The target was an ANTAR domain-containing protein, or possibly one domain of it, and the binder was a nanobody (VHH).

Target sequence: MERASHDSGDAADRLRELQKEVEQLKEAVTSHAVVDQAIGMVVALGRITPEQGWTVLKEVSQHTNTKLRHVAELVLAWGGGTGEMPEEIRAELEKALGRCGPTQIPGTPQE

Starting nanobody: QVQLVESGGGLVQPGGSLRLSCAASGFILYERFVNWYRQVPGQGLEWVTSITTKGETDYADSVKGRFTVSRDNPKSTVSLQMNSLKPEDTGVYYCMALNLTYLVLYHWGQGTQVTVSS

Backbone model:
């Protein structure tokens, strides 16, 4: 079978498209990793599930009009000791932890 | 010796009012984000309301307009004024103090029973 002449001279255009897709995928992977790390921190702080941790971060993002990745970066910088959490972000994080966090009354002194 | 103690629960008829109090012992409550929860029969734990250190408040839709949360910083207490009570408000009410900087994120009270019944 011969190589089809329909294999167009658009190879340069296709390469450019693939390169753009690769760069977009790299950015997506980096963004997901940062958010996942922040979820882990919120899970530890709140003693909640990862699904609840994601919900907490999403609510903070929505209520502060701050991109989810940026919220995650602020949480990670604060937790790592390399930055202070802005008061608006901290307040919304505490609000979200109260609303979305505990689903059980913790073990208190029992008689 | 850190404690939260709720008080003010009781039996009340529909349409009645109660005022719950949450008092801290061994720490200063006005530096804490405070939440109220209730455990309603047949349901799990339900968030009711919050008050921030700056006095900003938020309410669950089911209680908005009927309940008012407030804080008295000199007395280190948080109060929940409950008006126009309904049978579905029956449950055990808990206060919780939240602070992100502590290893133990949540401090819980023992709960106070609220019963709304004819």
């Amino acid at each position: 079978m011969e190589r089809a002449s329909h294999d167009s001279g658009d190879a340069a255009d296709r390469l450019r498209e693939l390169q753009k897709e690769v760069e977009q995928l790299k950015e997506a992977v980096t963004s997901h990793a940062v958010v996942d790390q922040a979820i882990g921190m919120v899970v530890a702080l709140g003693r909640i599930t990862p699904e609840q941790g994601w919900t907490v971060l999403k609510e903070v993002s929505q209520h502060t009009n701050t991109k989810l990745r940026h919220v995650a970066e602020l949480v990670l910088a604060w937790g790592g000791g390399t930055g202070e959490m802005p008061e608006e972000i901290r307040a919304e994080l505490e609000k979200a932890l109260g609303r979305c966090g505990p689903t059980q009354i913790p073990g208190t002194p029992q008689e | 010796q850190v404690q939260l103690v709720e008080s003010g629960g009781g039996l009340v008829q529909p349409g009645g009012s109660l005022r719950l109090s949450c008092a801290a012992s061994g720490f200063i409550l006005y530096e804490r984000f405070v939440n109220w929860y209730r455990q309603v029969p047949g349901q799990g734990l339900e968030w009711v309301t919050s008050i921030t250190t700056k006095g900003e408040t938020d309410y669950a839709d089911s209680v908005k307009g009927r309940f008012t949360v407030s804080r008295d910083n000199p007395k280190s207490t948080v109060s929940l004024q409950m008006n126009s009570l309904k049978p579905e408000d029956t449950g055990v009410y808990y206060c919780m103090a939240l602070n992100l900087t502590y290893l133990v994120l949540y401090h819980w009270g023992q709960g106070t029973q609220v019963t709304v019944s004819s």

The site comprised the target's helical residues Leu45, Gly46, Trp78 and much of the stretch from Arg90 to Arg99, plus loop residues between Gly101 and Pro106. Numbering runs sequentially along each chain, not by an antibody scheme. All structures and outcomes here were predicted by a structural model and, though plausible, have not been checked experimentally. The starting nanobody, which could not be placed reliably on the target, served as the first running best.

## Candidate 1: positions 100 and 106

Changing leucine 100 and tyrosine 106, both in CDR3, to asparagine left predicted binding about the same. Two large side chains became small amides, but neither design had a dependable pose from which to read contacts.

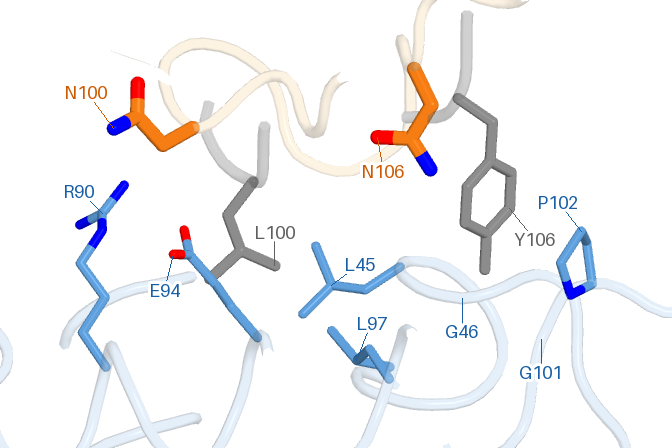
Leucine 100 and tyrosine 106 to asparagine are shown with target residues including Leu45, Glu94 and Leu97 (old side chains gray, new ones orange, target blue). Dashes in these pictures mark polar contacts in a single prediction; only those that persist from model to model count as bonds in the text.

## Candidate 2: positions 56 and 100

With glutamate 56 to methionine in CDR2 and leucine 100 to histidine, predicted affinity decreased. The pair removed a negative charge and replaced an aliphatic group with a polar ring. The pose remained uncertain, leaving the cause open.

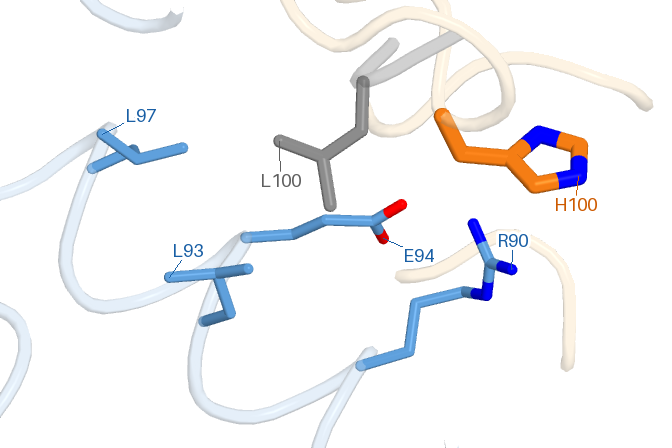
Leucine 100 to histidine is shown with target Arg90, Leu93, Glu94 and Leu97.

## Candidate 3: position 103

Leucine 103 to phenylalanine, in CDR3, made no real difference to predicted binding. The new ring found no consistent partner on the target, and the starting sequence stayed the running best.

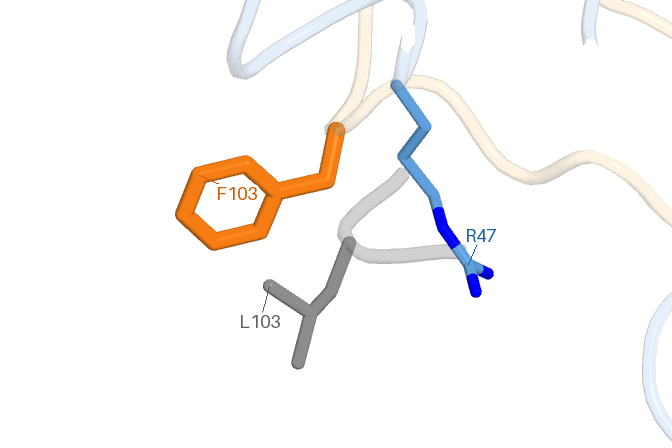
Leucine 103 to phenylalanine is shown with target Arg47.

## Candidate 4: positions 33 and 56

Phenylalanine 33 to tyrosine in CDR1, together with glutamate 56 to arginine, gave weaker predicted binding. Reversing a charge was chemically more drastic than adding a hydroxyl, but without a reliable pose neither could be blamed.

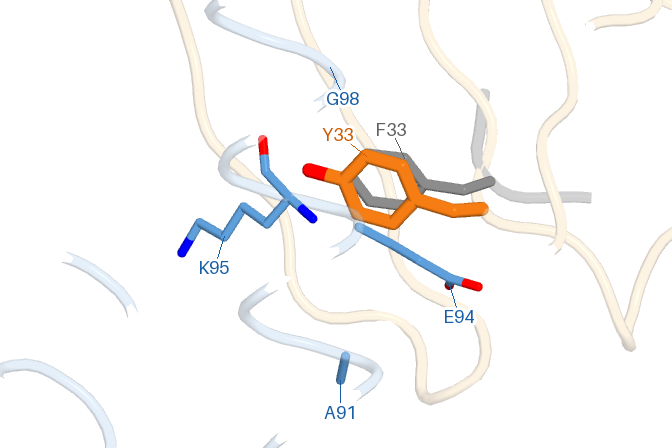
Phenylalanine 33 to tyrosine is shown with target Glu94, Lys95 and Gly98.

## Candidate 5: positions 35 and 98

After asparagine 35 to aspartate in CDR1 and leucine 98 to phenylalanine in CDR3, the modelled interface deteriorated. One change added charge and the other bulk. There were again no trustworthy contacts to explain the result.

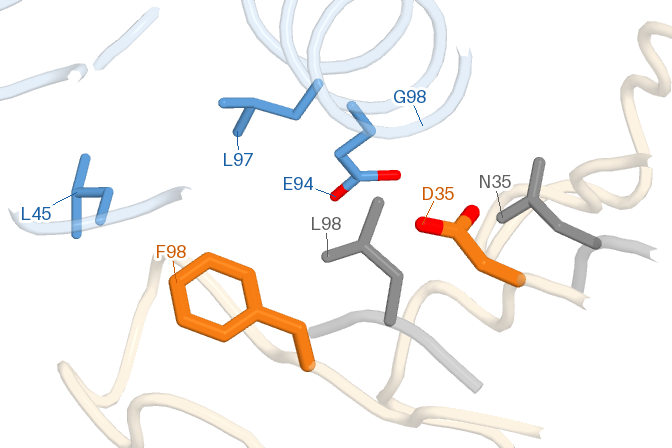
Asparagine 35 to aspartate and leucine 98 to phenylalanine are shown with target Leu45, Glu94, Leu97 and Gly98.

## Candidate 6: positions 35 and 104

Asparagine 35 to threonine, with valine 104 to isoleucine in CDR3, increased predicted affinity. The nanobody now took up a defined pose, with its Thr35 resting against target Gly98. Glycine leaves the helix backbone exposed, which plausibly suited a short, partly nonpolar neighbour. The binder's Ile104 had no consistent contact, though it could have helped indirectly. Both changes entered the running best.

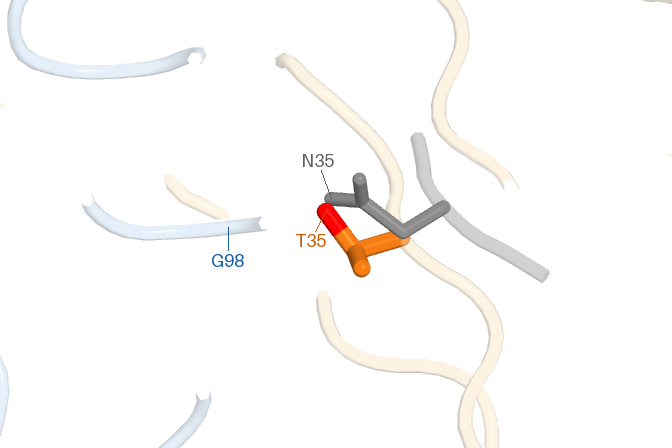
Asparagine 35 to threonine is shown with target Gly98.

## Candidate 7: positions 33 and 103

Predicted binding was weaker with phenylalanine 33 to glycine and leucine 103 to proline. The binder's Phe33 had covered target Glu94, Lys95 and Gly98, while its Leu103 had leaned on target Trp78. The pose became uncertain, perhaps because glycine removed that cover or proline constrained CDR3.

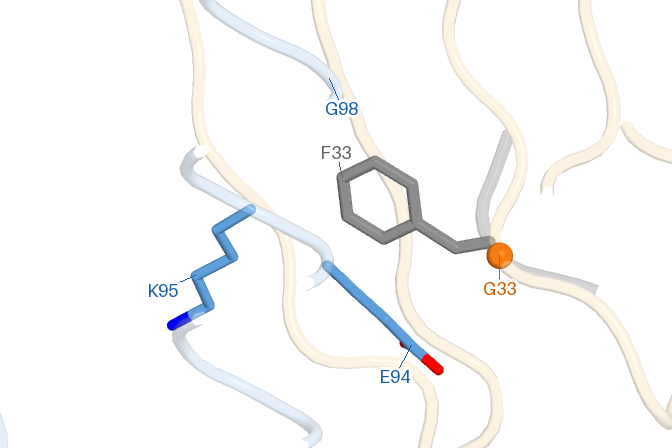
Phenylalanine 33 to glycine is shown with target Glu94, Lys95 and Gly98.

## Candidate 8: positions 58 and 98

Aspartate 58 to tryptophan in CDR2 and leucine 98 to glutamine left predicted affinity essentially unchanged. The binder's Asp58 had formed a salt bridge with target Arg99, whereas tryptophan lay against target His63, Lys95 and Arg99. Its Leu98 had nestled against target Glu94 and Leu97, but glutamine only brushed target Leu45, Gly46 and Leu97.

Elsewhere, binder Phe33 traded target Lys95 for Leu97, binder Thr52 met target Glu94, and binder Thr53 formed a backbone hydrogen bond with that glutamate. The framework lost contacts with target Gly98 and Pro102. Gains and losses apparently cancelled, and the changes were not kept.

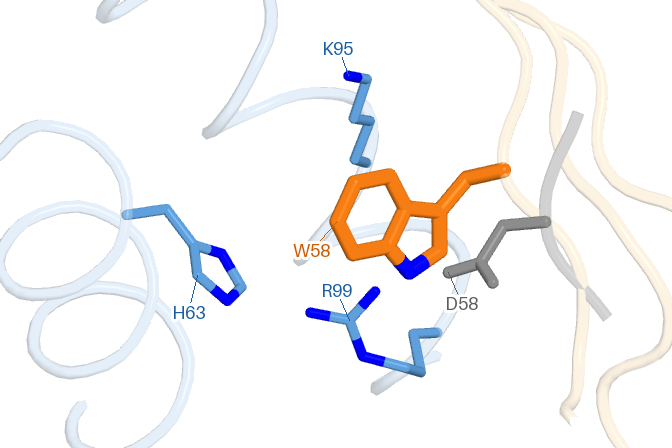
Aspartate 58 to tryptophan is shown with target His63, Lys95 and Arg99.

## Candidate 9: positions 33 and 102

The modelled interface deteriorated with phenylalanine 33 to serine and tyrosine 102 to asparagine in CDR3, and the pose was no longer dependable. The binder's Tyr102 had made no lasting contact, so losing the ring over target Glu94, Lys95 and Gly98 was the likelier cause, although it was not tested alone.

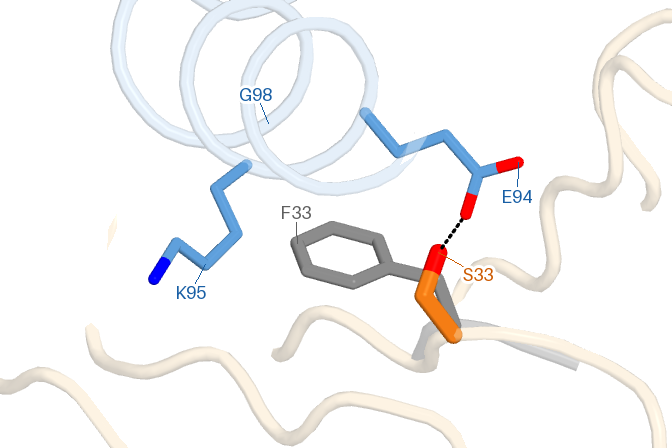
Phenylalanine 33 to serine is shown with target Glu94, Lys95 and Gly98.

## Candidate 10: positions 54 and 58

Lysine 54 to phenylalanine and aspartate 58 to tyrosine made predicted binding far weaker. These CDR2 residues had formed salt bridges with target Glu87 and Arg99, respectively. Neutral rings could replace neither charge, and removing both pairings at once may have been why no reliable pose remained.

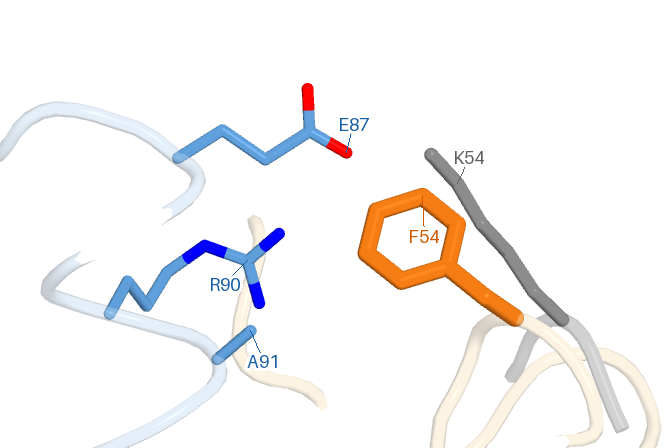
Lysine 54 to phenylalanine is shown with target Glu87, Arg90 and Ala91, with the variant laid onto the earlier design's pose.

## Candidate 11: positions 58 and 103

When aspartate 58 to tryptophan was paired with leucine 103 to isoleucine, predicted affinity decreased. The acid facing target Arg99 was gone, the side chain beside target Trp78 was reshaped, and the pose turned uncertain. The same tryptophan had been tolerated in candidate 8, so its effect seemed to depend on the accompanying change.

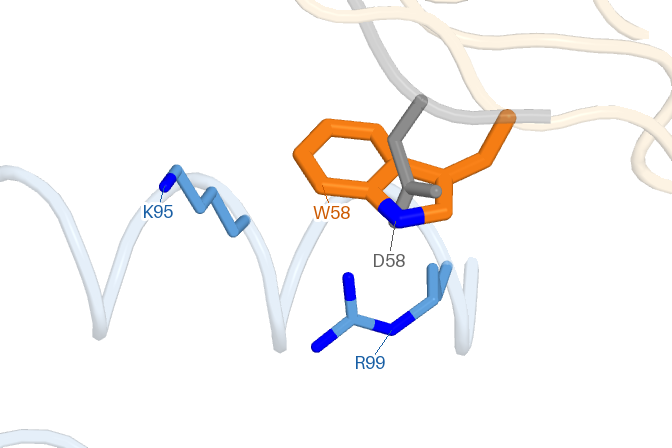
Aspartate 58 to tryptophan is shown with target Lys95 and Arg99.

## Candidate 12: position 103

Leucine 103 to threonine, on its own, made predicted binding stronger. The binder's leucine had touched target Trp78, yet threonine had no regular partner. Nearby, binder Thr101 gained contact with target Arg90. The smaller, more polar side chain may have let CDR3 settle differently, but the contacts explained the gain only partly. This became the running best.

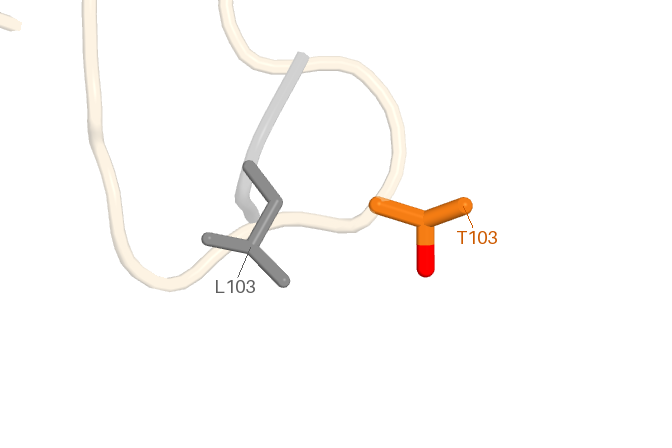
Leucine 103 to threonine is shown with the old binder laid onto the new pose and no target residue near enough to draw.

## Candidate 13: positions 98 and 100

Predicted affinity decreased sharply with leucine 98 to serine and leucine 100 to phenylalanine. The binder's Leu98 had lain against target Glu94 and Leu97. Its Leu100 had fitted among target Trp78, Arg90, Leu93, Glu94 and Leu97, with a backbone hydrogen bond to Glu94. Serine probably offered too little nonpolar surface, or the ring was too bulky, or both, and the defined pose was lost.

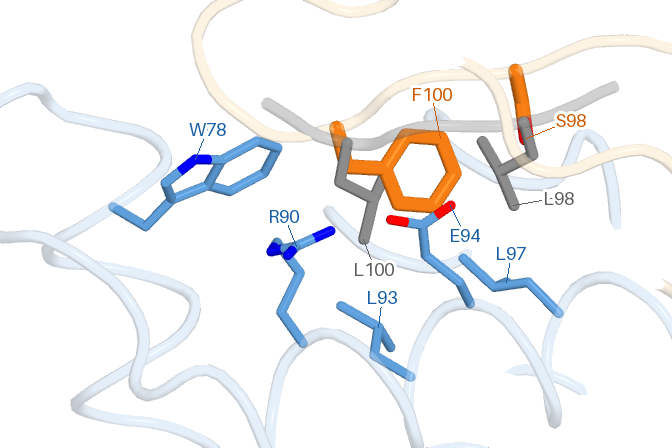
Leucine 98 to serine and leucine 100 to phenylalanine are shown with target Trp78, Arg90, Leu93, Glu94 and Leu97.

## Candidate 14: positions 99 and 100

The modelled interface improved with asparagine 99 to arginine and leucine 100 to valine, both in CDR3. The binder's asparagine had grazed target Arg90 and Glu94, and its arginine merely grazed Glu94, without a salt bridge. Valine kept the backbone hydrogen bond and all of leucine's partners except target Leu97.

Binder Thr101 exchanged its contact with target Arg90 for a backbone hydrogen bond to target Trp78, and binder Ile104 settled against target Leu45 and Trp78. Meanwhile, binder Leu45 lost touch with target Pro102, and binder Tyr106 lost a hydrogen bond to the backbone of target Leu45. The shorter valine may have seated the loop better, though neither change was isolated. Both were carried forward.

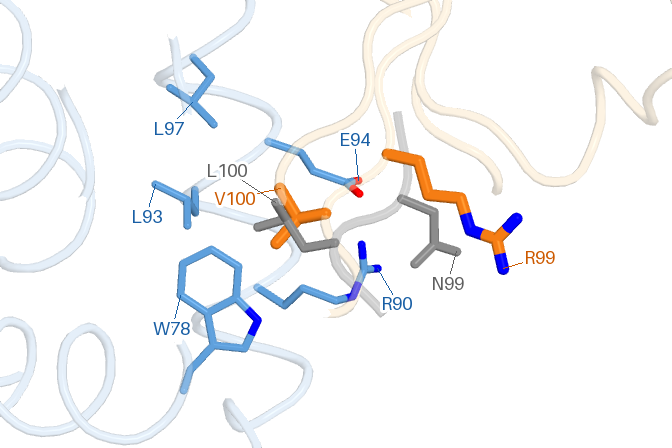
Asparagine 99 to arginine and leucine 100 to valine are shown with target Trp78, Arg90, Leu93, Glu94 and Leu97.

## Candidate 15: positions 32 and 58

Arginine 32 to phenylalanine in CDR1 and aspartate 58 to glutamate gave stronger predicted binding. Neither residue at binder position 32 engaged the target consistently, and both acids formed a salt bridge with target Arg99. Glutamate's extra reach might have eased that pairing, but the contacts did not reveal which change helped. The pair joined the running best.

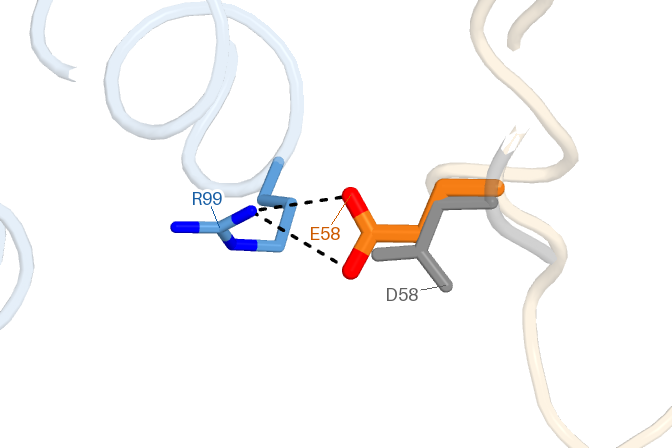
Aspartate 58 to glutamate is shown with target Arg99.

## Candidate 16: positions 33 and 52

With phenylalanine 33 to tyrosine and threonine 52 to valine in CDR2, predicted affinity held roughly level. Tyrosine kept the ring's contacts with target Glu94 and Lys95, reached target Gly98, and hydrogen bonded to the Lys95 backbone. Valine pressed against that lysine, which threonine had only skimmed. However, binder Thr35 lost contact with target Gly98, possibly offsetting the additions, and the running best stood.

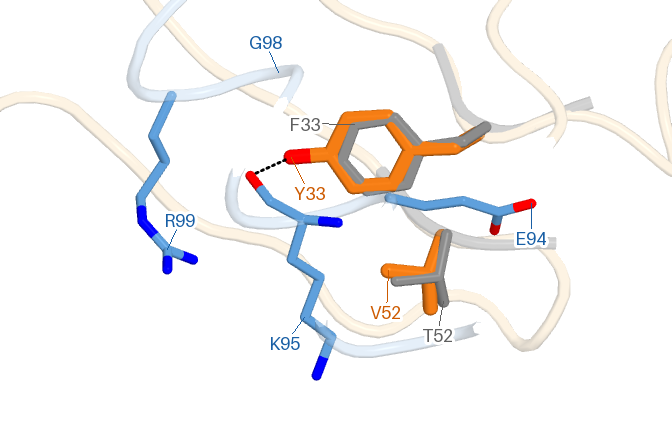
Phenylalanine 33 to tyrosine and threonine 52 to valine are shown with target Glu94, Lys95, Gly98 and Arg99.

## Candidate 17: positions 56 and 103

Glutamate 56 to tryptophan, combined with threonine 103 to phenylalanine, decreased predicted affinity. The binder's Glu56 had formed a salt bridge with target Lys95, which tryptophan only brushed. At binder position 103, faint contacts with target Leu45 and Trp78 dwindled to Trp78 alone. The lost charge pair was a plausible cause, though undoing the helpful threonine could also have contributed.

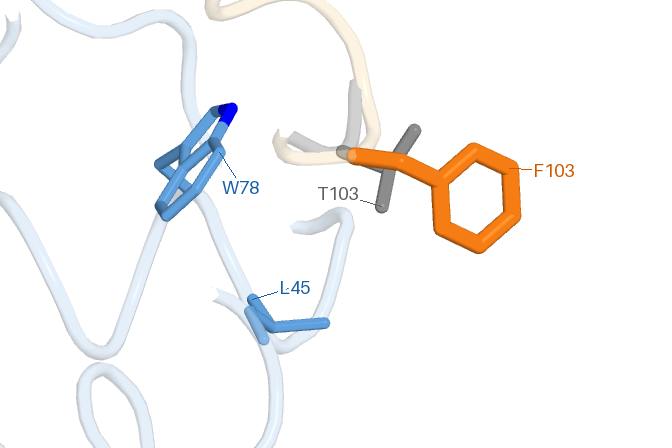
Threonine 103 to phenylalanine is shown with target Leu45 and Trp78.

## What the predictions favor

The best design overall was candidate 15, which had far stronger predicted binding than the start and a confidently modelled interface. It carried Phe32, Thr35, Glu58, Arg99, Val100, Thr103 and Ile104 as its changes.

Final nanobody: QVQLVESGGGLVQPGGSLRLSCAASGFILYEFFVTWYRQVPGQGLEWVTSITTKGETEYADSVKGRFTVSRDNPKSTVSLQMNSLKPEDTGVYYCMALRVTYTILYHWGQGTQVTVSS

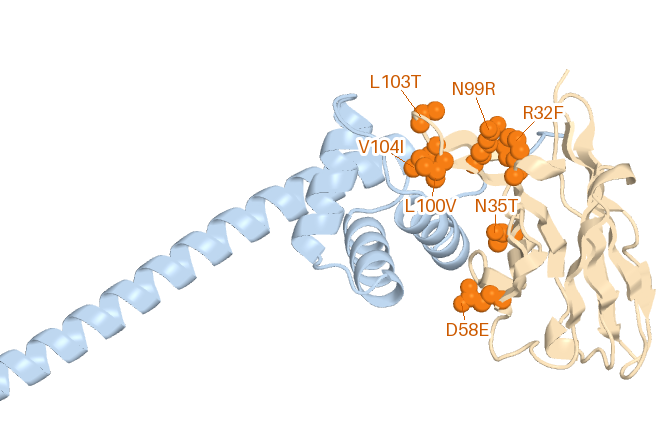
The whole final complex is shown with the target pale blue, the binder pale orange, and side chains that differ from the start as orange spheres.

The predictions favored aliphatic side chains at binder positions 98, 100 and 104, covering the patch around target Leu45, Trp78, Leu93 and Leu97. Backbone hydrogen bonds from binder Val100 to target Glu94 and from binder Thr101 to target Trp78 accompanied that packing. They also favored an aromatic ring at binder position 33 over target Glu94 and Lys95, threonine at 35 against target Gly98, and acids at 56 and 58 facing target Lys95 and Arg99. At binder position 103, threonine was preferred to leucine despite making little contact.

Other binder residues completed the modelled interface. Binder Tyr106 and Tyr37 hydrogen bonded to the backbones of target Gly46 and Gly98, respectively, and binder Trp47 lay against target Arg99. The framework's Tyr37, Leu45, Tyr94 and Trp108 cradled the target's loop at Gly101, Pro102, Ile105 and Pro106.

The predictions argued against tiny residues at binder position 33, rings at 100, loss of the acid at 56, and removal of the charges at 54 and 58 together. Each of those warnings came from paired changes, so the individual positions remained less certain than the overall pattern.